# Mutations in a nanobody designed against a YubB ferredoxin-like domain

The target was a bacterial YubB ferredoxin-like domain-containing protein.

Target sequence: MGYRSEVGFACDPIVKEIIKTVSEWNKDLRQLINDGDDLTHDKEQGRWRWDWVKWYEGYPEIDTMERIMQFVENAEMQGLSYDSFGFIRIGEDYGDIEQKGAPFEFDLYVNRSVEI

Starting nanobody (the binder), numbered sequentially: QVQLQESGGGLVQAGGSLRLSCAASGSTFSEYIAGWYRQAPGKEREFVAGISDEGSTKYADSVKGRFTISRDNAKNTVYLQMNSLKPEDTAVYYCAVASPRDVLLFVYSGKGYAYWGQGTQVTVSS

All structures were computed, and the binding outcomes are predictions drawn from them rather than measurements.

## 1. K58->L + V103->I

In the starting binder, K58 in CDR2 lay against target T21 and W25, and V103 in CDR3 against target V22 and W25. Predicted binding under the two mutations was severely impaired, and both were discarded. The new side chains kept the same partners, but binder P100 lost its backbone hydrogen bond to target N26, and binder Y108 stopped packing against target T21. Either mutation may have nudged CDR3 out of place.

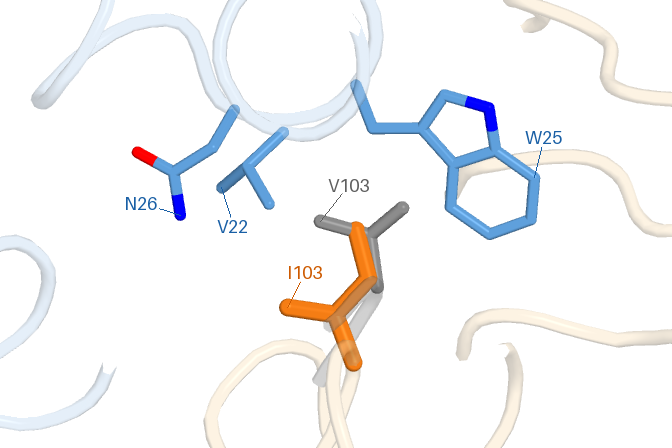
V103->I is shown with target V22, W25 and N26, with the old side chain in gray, the new one in orange and target residues in blue. The close-ups each come from a single predicted structure, whose polar contacts are dashed; the discussion ignores those that don't recur across predictions.

## 2. S109->A

Binder S109 in CDR3 had no stable contact with the target. Removing its hydroxyl left the modeled hold of the binder looser, so the starting design was retained. A109 grazed target F71, and binder D102 gained a salt bridge to target R67. These contacts did not explain the decline.

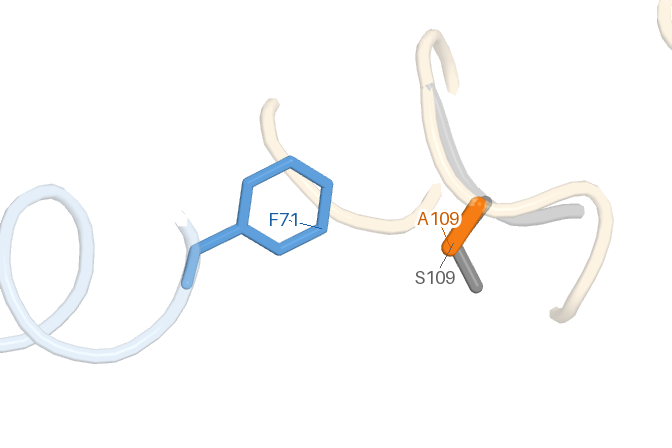
S109->A is shown beside target F71.

## 3. I33->M + Y108->M

Binder I33 in CDR1 rested on target W25. Y108 in CDR3 lay against target I18, T21, F71 and M77 and hydrogen-bonded to T21. With two methionines, the predicted association deteriorated sharply, and neither was kept. No reliable bound arrangement emerged. Flexible methionine lacks the ring and hydroxyl of tyrosine, a plausible cause, although I33->M may also have contributed.

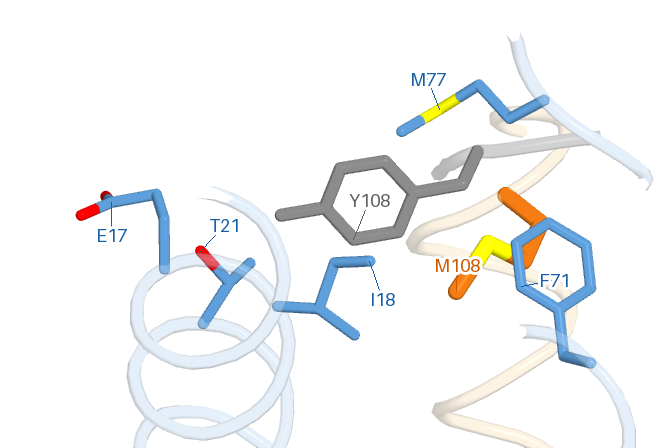
Y108->M is shown with target E17, I18, T21, F71 and M77.

## 4. R101->N + S109->A

Binder R101 in CDR3 only brushed target N26, D28, P60 and R67, while S109 had no lasting partner. For this variant, predicted binding improved, and it became the best design so far. N101 formed a hydrogen bond to target N26 and a backbone hydrogen bond to target R67, whereas A109 made no stable contact. Because S109->A alone had been unfavorable, the gain probably depended on R101->N. A short, neutral amide may suit this site better than a long, positive side chain near another arginine.

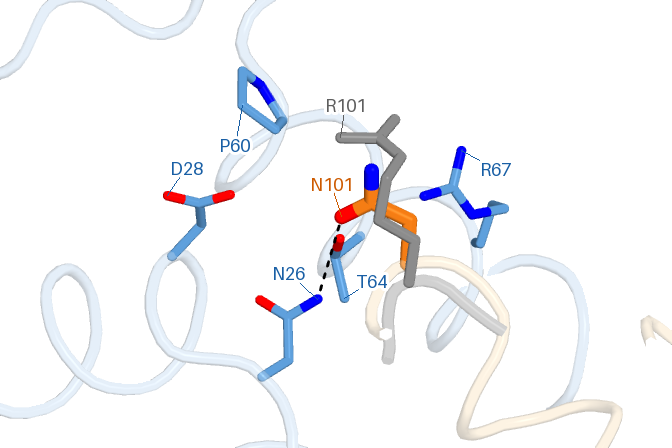
R101->N is shown with target N26, D28, P60, T64 and R67.

## 5. D53->Q + V107->L

Binder D53 in CDR2 lightly touched target W25 and K27, and V107 in CDR3 packed against W25. Modeled binding under the pair was essentially preserved, and the variant 4 design remained the best so far. Q53 grazed only W25, while L107 kept the packing on that tryptophan and binder S56 joined it. The result could reflect two neutral mutations or opposing effects.

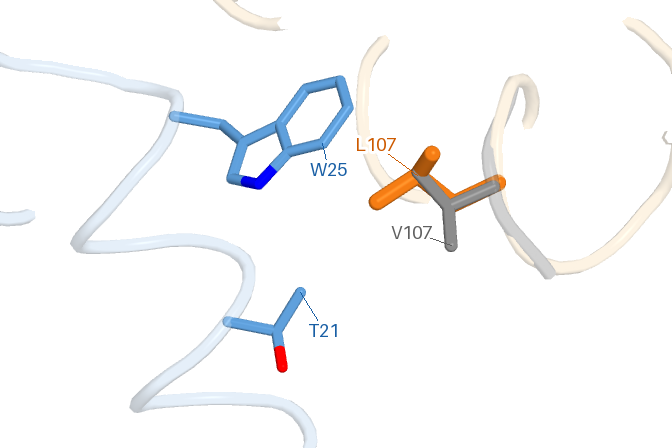
V107->L is shown with target T21 and W25.

## 6. T57->L + Y108->M

Binder T57 in CDR2 sat at the edge of target W25, while Y108 spanned target I18, T21, F71 and M77. The mutations left the predicted hold far looser than in the best design so far and were dropped. L57 had no stable contact, and M108 reached only I18 and F71, without the hydrogen bond to T21. Binder N101 also lost its bond to target N26. New packing by binder F47 and F106 on W25, and by V103 on N26, did not compensate. Loss of the tyrosine was again a likely factor, though not an isolated one.

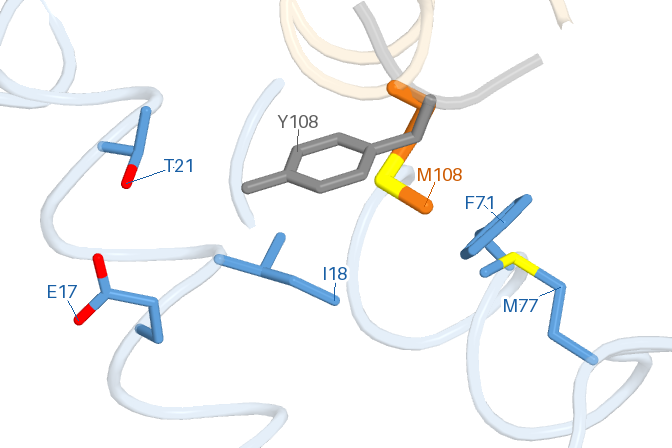
Y108->M is shown among target E17, I18, T21, F71 and M77.

## 7. G50->Y

Binder G50 in CDR2 made only glancing contact with target W25. With tyrosine there, the computed association deteriorated severely, and glycine was retained. The complex could not be modeled with confidence. A bulky ring probably crowded the space that glycine left for W25 and the surrounding binder side chains.

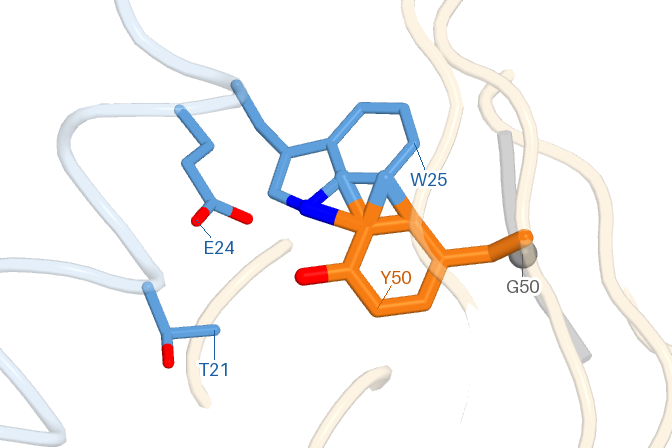
G50->Y is shown with target T21, E24 and W25.

## 8. V107->T + Y108->I

In CDR3, V107 contacted target W25, and Y108 bridged target I18, T21, F71 and M77. For this variant, expected binding fell steeply, and neither mutation was adopted. No dependable binding geometry was found. Threonine added polarity to a hydrophobic contact, and isoleucine lacked the reach and hydroxyl of tyrosine, so either could have been responsible.

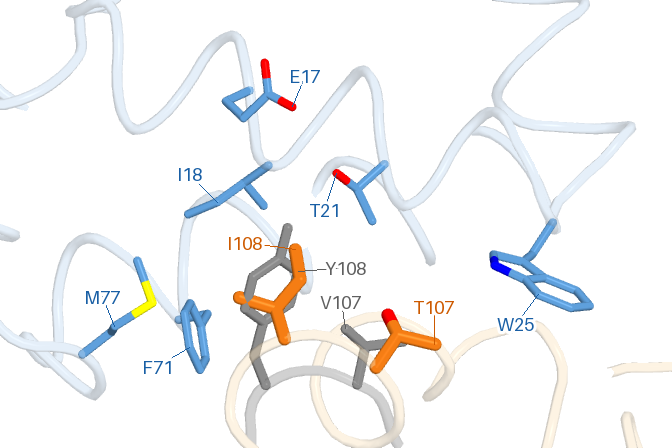
V107->T + Y108->I is shown with target E17, I18, T21, W25, F71 and M77.

## 9. D53->G + E54->I

In CDR2 of the best design so far, D53 brushed target W25 and K27, while E54 packed against K27 and formed salt bridges with target K27 and R30. Predicted binding under these mutations was heavily impaired, and both were rejected. G53 had no stable contact, I54 only grazed R30, and the binder shifted on the target. Removing two negative charges beside this basic patch probably released an anchor, and glycine may also have loosened the loop.

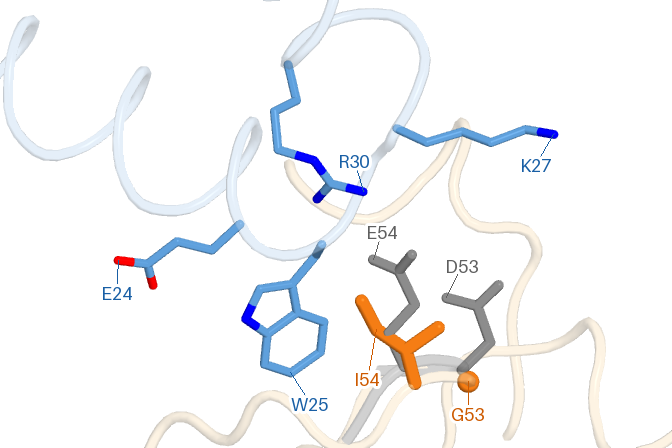
D53->G + E54->I is shown with target E24, W25, K27 and R30.

## 10. L104->Q

Binder L104 in CDR3 nestled against target V22, R67, I68 and F71. Glutamine left the modeled hold much looser, so leucine stayed in the best design so far. The variant had no credible bound structure. In this sequence background, the binder apparently relied on leucine to cover a largely hydrophobic patch.

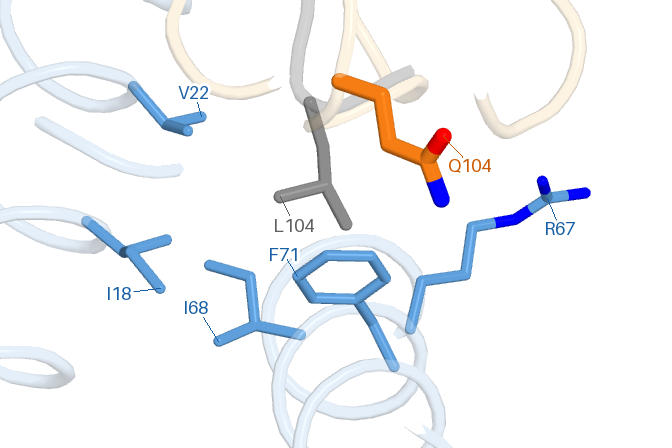
L104->Q is shown with target I18, V22, R67, I68 and F71.

## 11. N101->G + Y108->F

In CDR3, N101 hydrogen-bonded to target N26 and R67, and Y108 to target T21 alongside its packing. With glycine and phenylalanine, the predicted association deteriorated greatly, and the pair was set aside. The binder could not be placed reliably. Phenylalanine kept the ring, so the loss may have reflected the missing hydroxyl, the missing amide at position 101 or a more flexible loop.

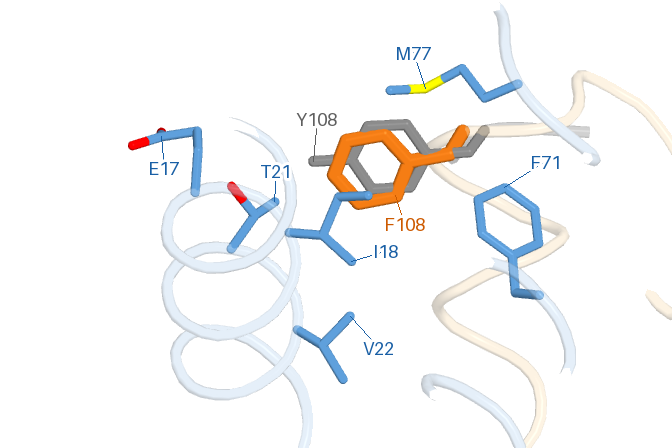
Y108->F is shown with target E17, I18, T21, V22, F71 and M77.

## 12. D53->Q

Binder D53, which lightly contacted target W25 and K27, was now mutated alone. For this variant, predicted binding declined, and aspartate was kept. Q53 skimmed W25 but no longer reached K27, suggesting that a negative charge near that lysine was useful. The result also implied that V107->L had offset this cost in variant 5.

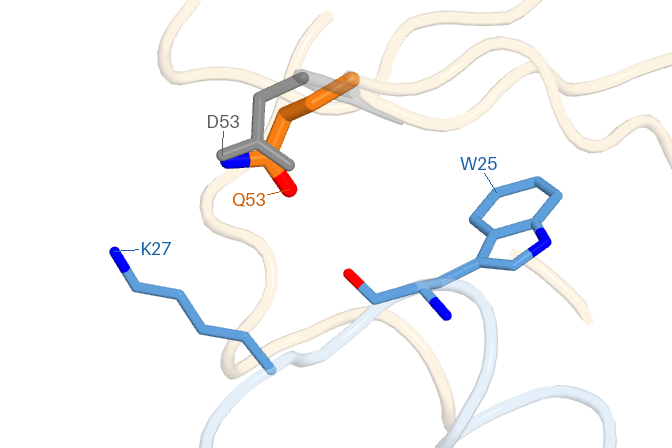
D53->Q is shown with target W25 and K27.

## 13. V107->L + Y113->A

In CDR3, V107 lay against target W25, whereas Y113 had no persistent target contact. Modeled binding under the pair was improved, making this the best design so far. L107 packed on W25, binder S56 again gained contact with it, and A113 remained without a stable partner. The larger leucine may have fitted the tryptophan better, consistent with variants 5 and 12, although an indirect effect of Y113->A could not be excluded.

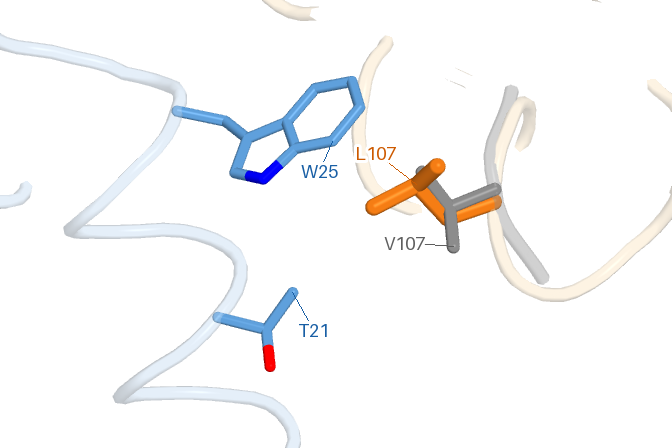
V107->L is shown beside target T21 and W25.

## 14. L104->Q

In the binder now carrying L107 and A113, L104 still contacted target V22, R67, I68 and F71. Glutamine left the predicted hold tighter and was carried forward. Q104 packed only against F71, but binder N101 gained a further hydrogen bond and packing with R67, and binder L105 reached target E76. The same mutation had been strongly unfavorable in variant 10. The intervening mutations may have supported CDR3 enough for it to exchange hydrophobic contact for these new interactions.

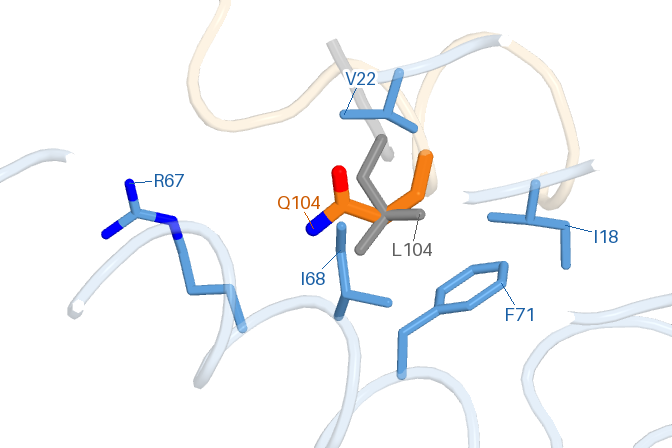
L104->Q is shown among target I18, V22, R67, I68 and F71.

## 15. G50->Y

Binder G50 in CDR2, previously in marginal contact with target W25, was mutated in the updated design. With tyrosine, the computed association deteriorated drastically, and the mutation was discarded. As in variant 7, no trustworthy complex was obtained, suggesting that the CDR3 mutations had not relieved the crowding.

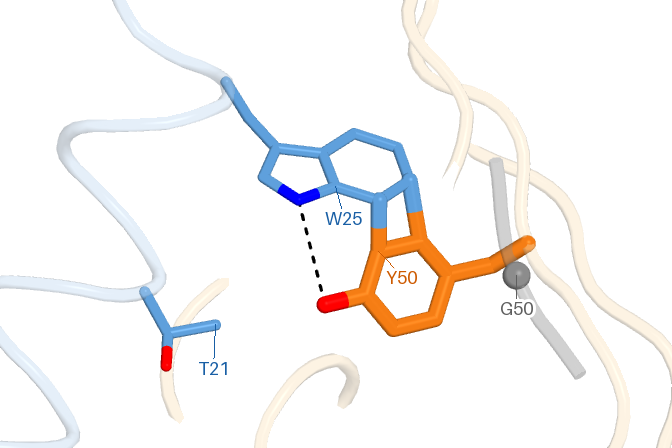
G50->Y is shown with target T21 and W25.

## Final design and target preferences

The best design overall was variant 14, carrying R101->N + L104->Q + V107->L + S109->A + Y113->A. Its interface was modeled with confidence, and its predicted binding was far better than that of the starting nanobody.

Final sequence: QVQLQESGGGLVQAGGSLRLSCAASGSTFSEYIAGWYRQAPGKEREFVAGISDEGSTKYADSVKGRFTISRDNAKNTVYLQMNSLKPEDTAVYYCAVASPNDVQLFLYAGKGAAYWGQGTQVTVSS

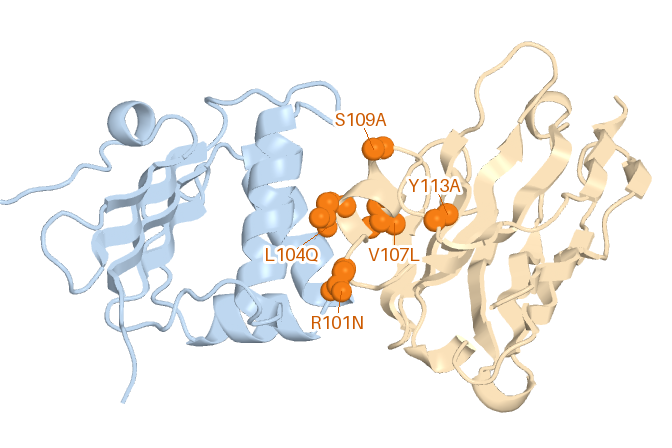
The final complex is shown with the target in pale blue, the binder in pale orange and side chains that differ from the start as orange spheres.

The predictions favored a binder that enclosed target W25, using I33, S52, S56, K58, V103 and L107, with hydrophobic leucine at position 107 and room left by G50. They also favored tyrosine at binder position 108, whose ring covered target I18, F71 and M77 while it hydrogen-bonded to T21. Every variant replacing it fared far worse, although each carried a second mutation.

Around this core, the predictions favored acidic binder residues at 53 and 54 near target K27 and R30, and a small amide at 101 beside target R67. The backbone of binder P100 bonded to target N26, Q104 and L105 lay against target F71, and L105, A109 and K111 engaged target E76, the last through a salt bridge. The changes to avoid were a bulky ring at 50, loss of the CDR2 acids or Y108, and the K58->L + V103->I pair. Glutamine at 104 was favored only once L107 and A113 were present.